The binder, a nanobody, covers a surface made of one helix and the neighbouring strands and loops near the C-terminus of its target, a Thermodesulfobacterium protein annotated as Twin-arginine translocation pathway signal. Every structure and binding effect described here comes from computation, not measurement.

Target sequence: MFTRRFFLKTLGLVLANPVLSFGSLLSFPERTLKIYNLHTEEKVEATYWANGEYLGEGISLLFYIFRDYRKGEVYPIDVKLFDFLFLVSQMVNPKTSICLVSGYRSPETNEFLRKATSGVASKSLHTEGKAVDFFLEDTPLEDLLKAGLNLGLGGVGYYPGRFIHLDVGRPRFWTG

Starting nanobody, numbered sequentially along its chain: EVQLVESGGGLVQAGGSLRLSCVASGITLSGNILAWYRQPPGNERDWVATILDDVTAYADSVKGRFTVSRDNAKNTLYLQMNSLEPEDTATYYCWDNKAKIWGQGTLVTVSS

Co-folded model of the target and the binder:
Amino acid sequence: MFTRRFFLKTLGLVLANPVLSFGSLLSFPERTLKIYNLHTEEKVEATYWANGEYLGEGISLLFYIFRDYRKGEVYPIDVKLFDFLFLVSQMVNPKTSICLVSGYRSPETNEFLRKATSGVASKSLHTEGKAVDFFLEDTPLEDLLKAGLNLGLGGVGYYPGRFIHLDVGRPRFWTG
Amino acid sequence: EVQLVESGGGLVQAGGSLRLSCVASGITLSGNILAWYRQPPGNERDWVATILDDVTAYADSVKGRFTVSRDNAKNTLYLQMNSLEPEDTATYYCWDNKAKIWGQGTLVTVSS
């Protein structure tokens, strides 16, 4: 019944959202992502790392839910992206699943979106399995933004009222 | 009207330091997402640093050498640049996300 999170909140102890770093990954015996795909309404809870190893079953579940849903195409996602997303989520102590807005985009899907909307790049890390657009319903976007900026593990894009973009390219920041 | 005005640029020897300022008028910087970008000669504008509340973030090329800060009483954004290298030569711009505006820029030239 009682968890570490429960004890901290019930006893009035220091907040459970410490500032994390890439080195903080080693302090987690397991890494699990809870994802709700906004477009397909699919849910996964995938443990993708445990006991010092990436787990093939969890990784495969994440590749699937990150797929280009328009084309039905599954593409390998850089596991560093999962670690970046995991650390961001841990910094904000989410109560809900990560709402996935966009994972992998095939070149065809990316071109379609580029022509149909402004602000979609012709060369996007989404087409390389290196980017995610997401939000959490229980967390202000600016808190997710602060977490991403603190970590410095890649690109961070801020889209007010919509989502946060993370990628595992060179560290950089923009707003949309 | 809303304005951002950068200053503090100039010529400096490699290894030297400069402090850039960005003074805002017509808008309060407190609580805004603020950033520094730079445009090296003949190149595109590239991100340098961002500040939001007490969170700061830096491009890899400047981390450990540059410090972004804000003085709310002076409505001013700063960039402290230490250990300058010739590759830091650029026009430096401040950016305020709330107003979605750039300053006019201040030129920094680092001589070897």

Q: Binder Thr56 in CDR2 grazes target Leu149, and Asn97 in CDR3 hydrogen-bonds to target Thr175. Is the T56I/N97S variant a weaker or stronger partner than the starting design?

A: Apparently neither, by prediction, so the starting design stays. Neither new residue holds a steady contact, but binder Trp95 now meets Thr175, perhaps offsetting the lost bond.

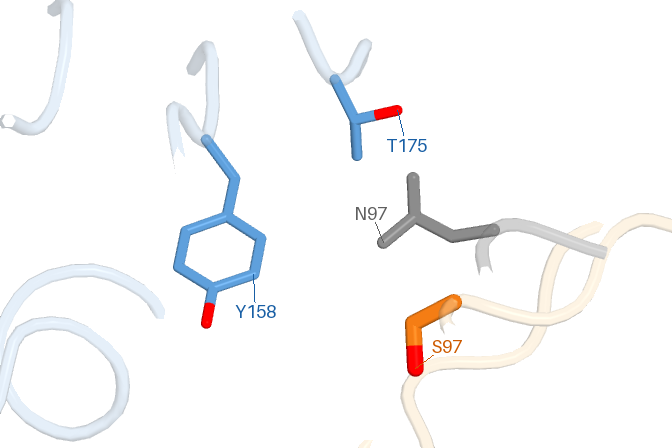
N97S beside target Tyr158 and Thr175, with the old side chain gray, the new one orange and target residues blue. Each close-up shows one of several predicted models, with close polar atoms joined by dashes; a bond that most other predictions lack is treated as absent in the text.

Q: In CDR2, Asp53 forms a salt bridge with target Lys146, and Ala57 rests on target Leu149. What consequence does D53K/A57K have for binding?

A: Predicted binding becomes far weaker, and no reliable pose emerges. Lys53 may repel Lys146, or Lys57 may be too long and charged for its place against a leucine.

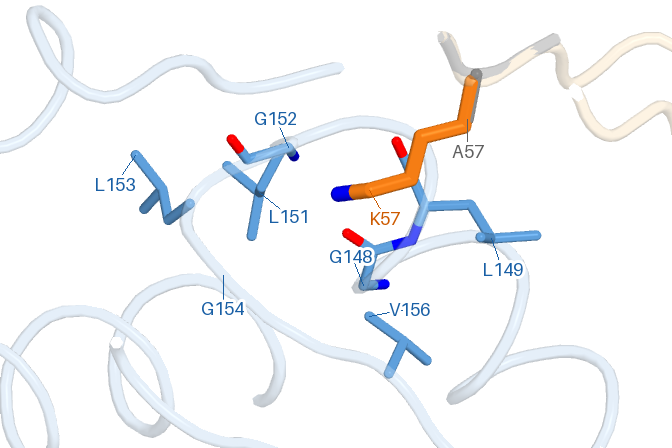
A57K laid onto the earlier pose, near target Leu149, Leu151 and Leu153.

Q: Binder Val55 in CDR2 lies against Lys146 and Asn150 of the target helix. Would V55F be a step backward?

A: No, the prediction is more like standing still, and the variant is set aside. The ring touches Lys146 and Leu149, and binder Trp47 also reaches Leu149. Contacts lost at binder positions 47, 50 and 52 may cancel these gains.

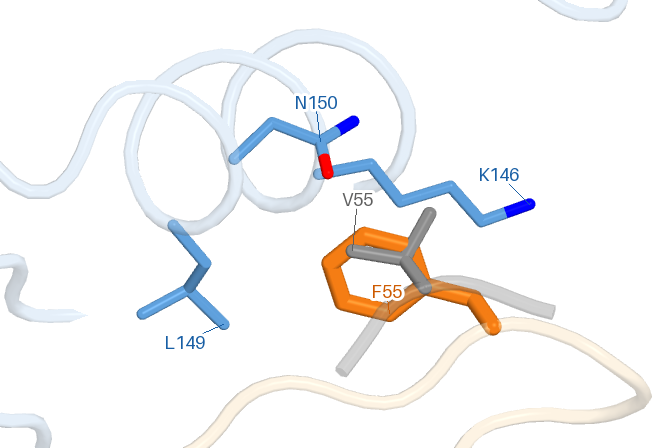
V55F with target Lys146, Leu149 and Asn150.

Q: Binder Ile33 in CDR1 nestles among target Leu145, Tyr158 and Phe173. Does I33Y hurt or help?

A: It hurts predicted binding badly, leaving no convincing pose. Tyrosine is probably too bulky for this hydrophobic cluster.

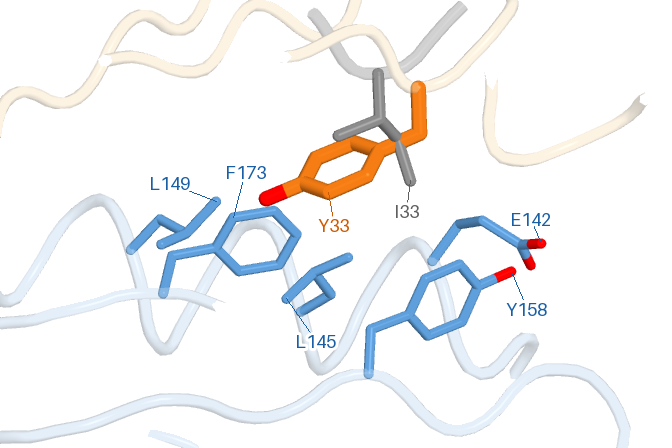
I33Y among target Leu145, Tyr158 and Phe173.

Q: In CDR2, Leu52 touches target Leu145 and Lys146, while Val55 touches Lys146 and Asn150. Is this binder improved by L52I/V55F?

A: It appears so in the model, and this becomes the best design so far. Ile52 keeps the same partners, while Phe55 spans Lys146, Leu149 and Asn150. Since V55F alone is neutral, the isoleucine matters, at least alongside the ring. Its branching near the backbone may help the pair fit the helix.

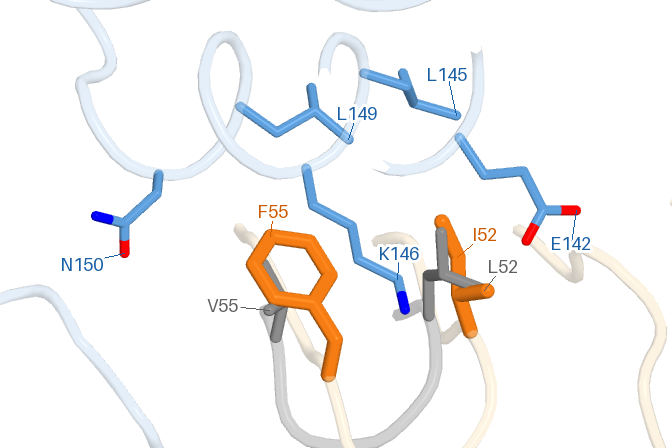
L52I/V55F against target Leu145, Lys146, Leu149 and Asn150.

Q: Binder Ile33 now contacts target Glu142, Tyr158 and Phe173, and Phe55 lies along the helix. Does I33W/F55E improve binding, or is it a liability?

A: It is a large predicted liability, with no dependable pose. Tryptophan may crowd position 33, as tyrosine seems to, and glutamate would cover target Leu149 poorly. Either could be responsible.

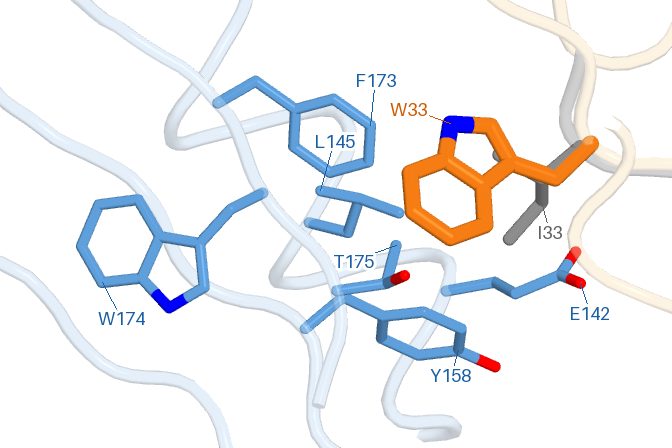
I33W laid onto the earlier pose, near target Glu142, Tyr158 and Phe173.

Q: Binder Ile52 and Phe55 together cover target Leu145, Lys146, Leu149 and Asn150. Is the I52T/F55N variant a weaker or stronger partner?

A: Far weaker, the prediction suggests, and its placement is uncertain. Two smaller, polar side chains probably offer too little hydrophobic surface to the helix leucines.

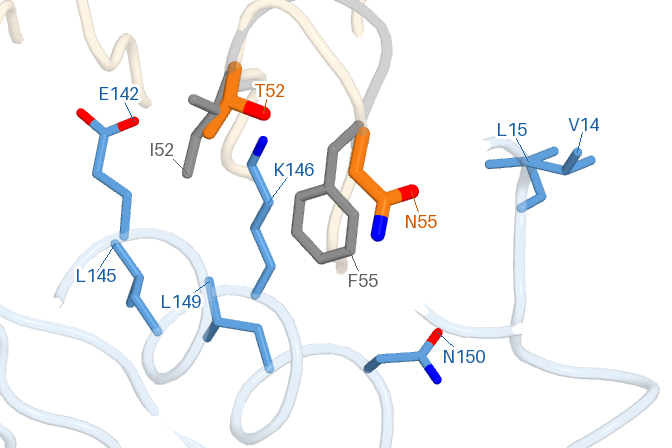
I52T/F55N laid onto the earlier pose, by target Leu145, Lys146, Leu149 and Asn150.

Q: Binder Thr50 in CDR2 sits against target Phe173, and Asn97 bonds to target Thr175. What consequence does T50L/N97T have?

A: Modelled binding becomes weaker. Leu50 reaches Leu149 and Phe173, and Thr97 touches Tyr158 and Thr175 without the hydrogen bond. Meanwhile binder Ile33 loses Phe173 and Trp47 loses Leu149, so the larger leucine may displace its neighbours, though neither substitution is tested alone.

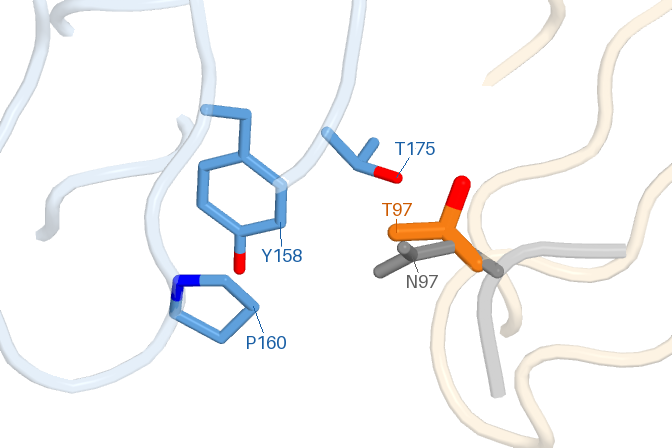
N97T with target Tyr158, Pro160 and Thr175.

Q: With binder Thr50 still resting on target Phe173, would T50D be a step backward?

A: Yes, predicted binding worsens sharply. The nanobody shifts, and Asp50 hydrogen-bonds to target Thr175. Other contacts form, but two framework links break: Tyr37 to the backbone of target Phe173, and the salt bridge from Asp46 to target Arg170. A charge is probably hard to bury on this hydrophobic patch.

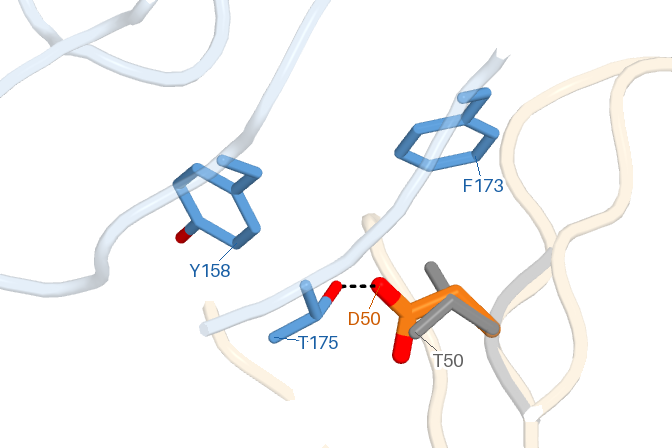
T50D near target Tyr158, Phe173 and Thr175, with the old binder laid onto the new pose.

Q: Binder Asn97 both touches and hydrogen-bonds to target Thr175. Does N97E hurt or help?

A: It helps predicted binding greatly, and Glu97 joins Ile52 and Phe55 in the best design so far. The glutamate gives up the hydrogen bond but lies against both Tyr158 and Thr175. Its longer reach may help, although no salt bridge appears and the contacts do not explain so large a gain.

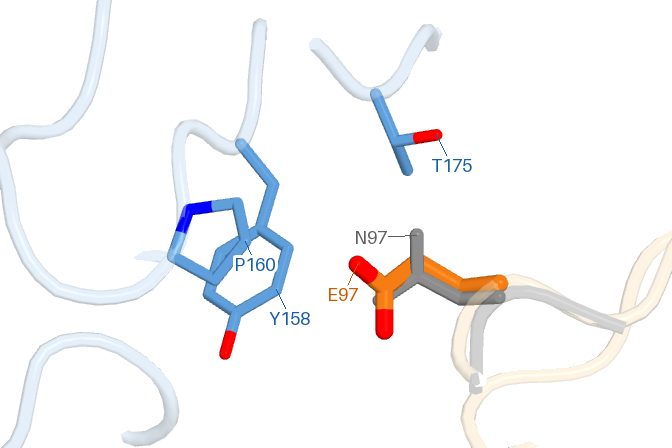
N97E with target Tyr158, Pro160 and Thr175.

Q: Binder Ile33 now leans on target Tyr158 and Phe173, and Phe55 on Lys146, Leu149 and Asn150. Is this binder improved by I33V/F55P?

A: It appears not; computed binding is far worse. Val33 keeps both aromatic partners and adds Leu145, whereas Pro55 makes no lasting contact and binder Trp47 loses Leu149. This suggests, without proving, that the proline is the costlier change.

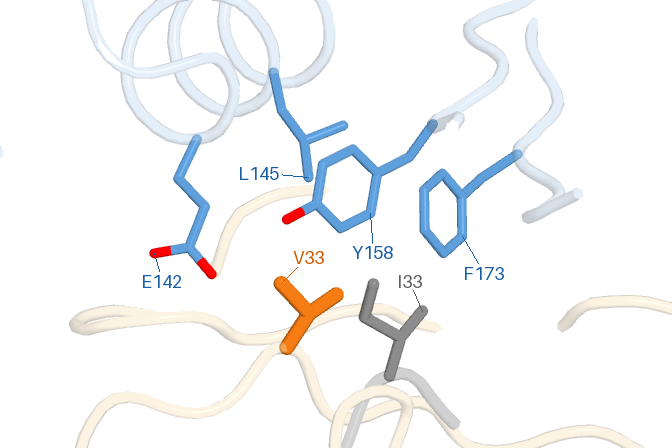
I33V among target Leu145, Tyr158 and Phe173.

Q: Binder Ile52 meets target Leu145 and Lys146, and Glu97 meets Tyr158 and Thr175. Does I52L/E97L improve binding, or is it a liability?

A: It is a severe liability in the model, which finds no trustworthy pose. Both substitutions remove residues linked to earlier gains. Leucine may lack the shape preferred at 52 or the polarity preferred at 97.

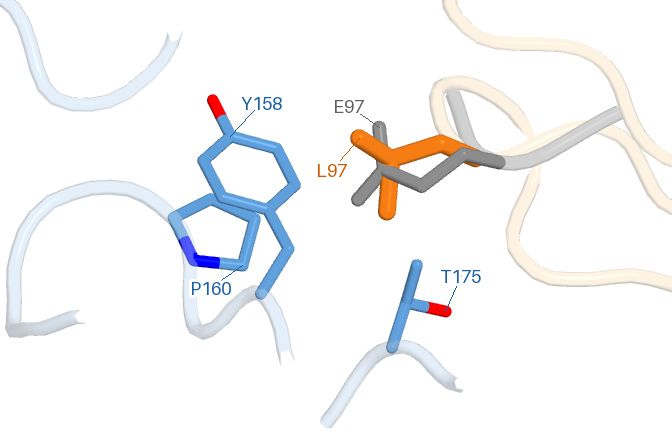
E97L with target Tyr158, Pro160 and Thr175.

Q: Binder Phe55 spreads over target Lys146, Leu149 and Asn150. Is the F55Y variant a weaker or stronger partner?

A: Much weaker, according to the prediction. Tyr55 still touches Lys146 and Leu149 and adds hydrogen bonding to the helix backbone, but binder Ile33 loses Phe173 and Thr50 loses Leu149. Accommodating the hydroxyl may disturb packing that is worth more than the new bonding.

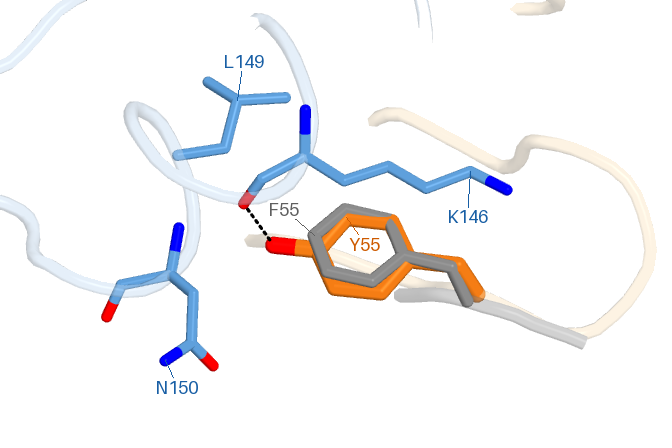
F55Y against target Lys146, Leu149 and Asn150.

Q: Binder Ile52 contacts target Leu145 and Lys146, with Phe55 beside it on the helix. What consequence does I52L/F55L have?

A: Binding is expected to become weaker. Leu55 keeps the ring's partners, but Leu52 misses Leu145, and binder Trp95 loses a hydrogen bond to target Thr175. The return of the Asp53 salt bridge to Lys146 does not compensate. Shape seems to matter here as well as hydrophobicity.

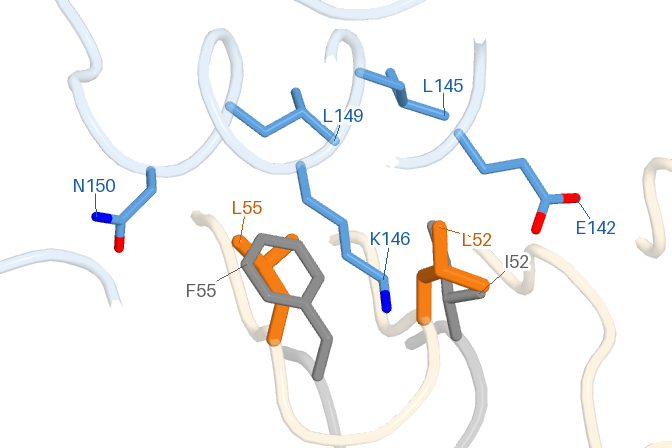
I52L/F55L against target Leu145, Lys146, Leu149 and Asn150.

Q: Binder Phe55 sits on target Lys146, Leu149 and Asn150. Would F55R be a step backward?

A: Yes, predicted binding worsens greatly, and no credible pose remains. Arginine probably brings positive charge too close to Lys146 while sacrificing the ring's cover of Leu149.

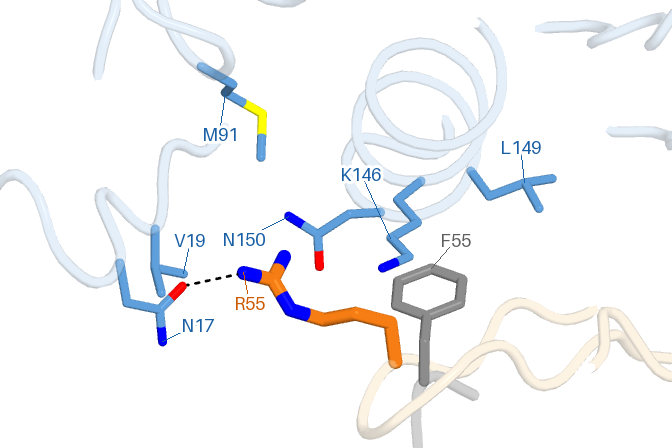
F55R near target Lys146, Leu149 and Asn150.

Q: Binder Ala57 touches target Leu149, and Glu97 touches Tyr158 and Thr175. Does A57G/E97N hurt or help?

A: It hurts modelled binding a great deal. Gly57 has no stable contact, and Asn97 regains its bond to Thr175 but loses Tyr158. Binder Asp53 also comes near the like charge of target Glu142. Reversing N97E could explain the drop by itself, so the cost of glycine is unclear.

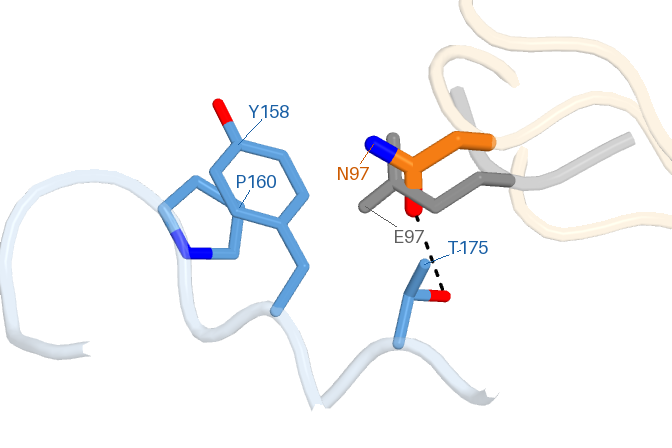
E97N with target Tyr158, Pro160 and Thr175.

Q: In the best design so far, binder Thr50 rests on target Leu149. Is this binder improved by T50N?

A: It appears not; predicted binding is far worse, with no well-defined pose. Like aspartate, asparagine lacks threonine's methyl group and has a polar tip, so the trouble at this position probably goes beyond charge.

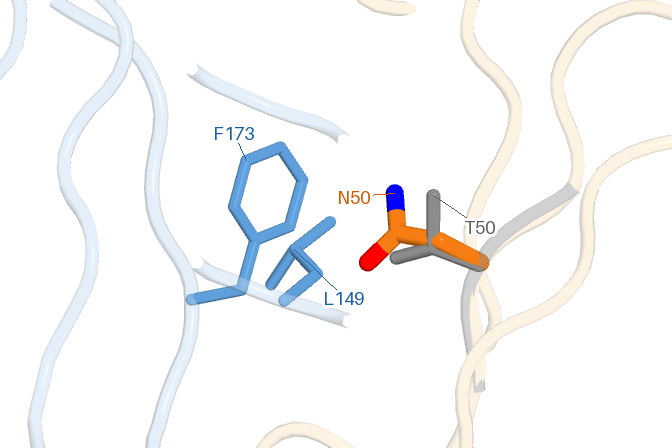
T50N laid onto the earlier pose, by target Leu149 and Phe173.

The best design overall is L52I/V55F/N97E, which has a confidently modelled interface and is predicted to bind far better than the start.

Its sequence: EVQLVESGGGLVQAGGSLRLSCVASGITLSGNILAWYRQPPGNERDWVATIIDDFTAYADSVKGRFTVSRDNAKNTLYLQMNSLEPEDTATYYCWDEKAKIWGQGTLVTVSS

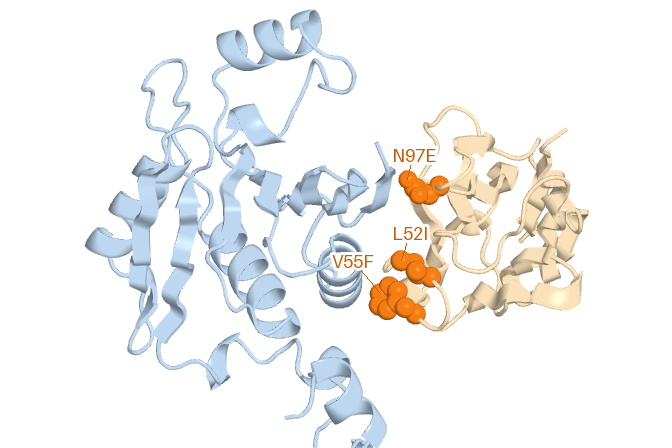
The final complex, with the target pale blue, the binder pale orange and the side chains that differ from the start as orange spheres.

On the target helix, the predictions favor closely fitted hydrophobic side chains: binder Ile52 on Leu145 and Lys146, paired with Phe55 across Lys146, Leu149 and Asn150, and the small Thr50 and Ala57 against Leu149. On the target strands, they favor a compact Ile33 against Tyr158 and Phe173, and Glu97 against Tyr158 and Thr175.

Several binder residues that are never varied complete the modelled interface. Tyr37 bonds to the backbone of target Phe173, Asp46 pairs with Arg170, Trp47 covers Leu149, Arg172 and Phe173, and Trp95 bonds to Thr175.

The predictions disfavor large aromatics at binder position 33, aspartate or asparagine at 50, and tyrosine or arginine at 55. Variants carrying glutamate, asparagine, proline or leucine at 55 also fare worse, though always with a second substitution. Across this surface, the models tend to reward preserved packing over an added hydrogen bond or salt bridge.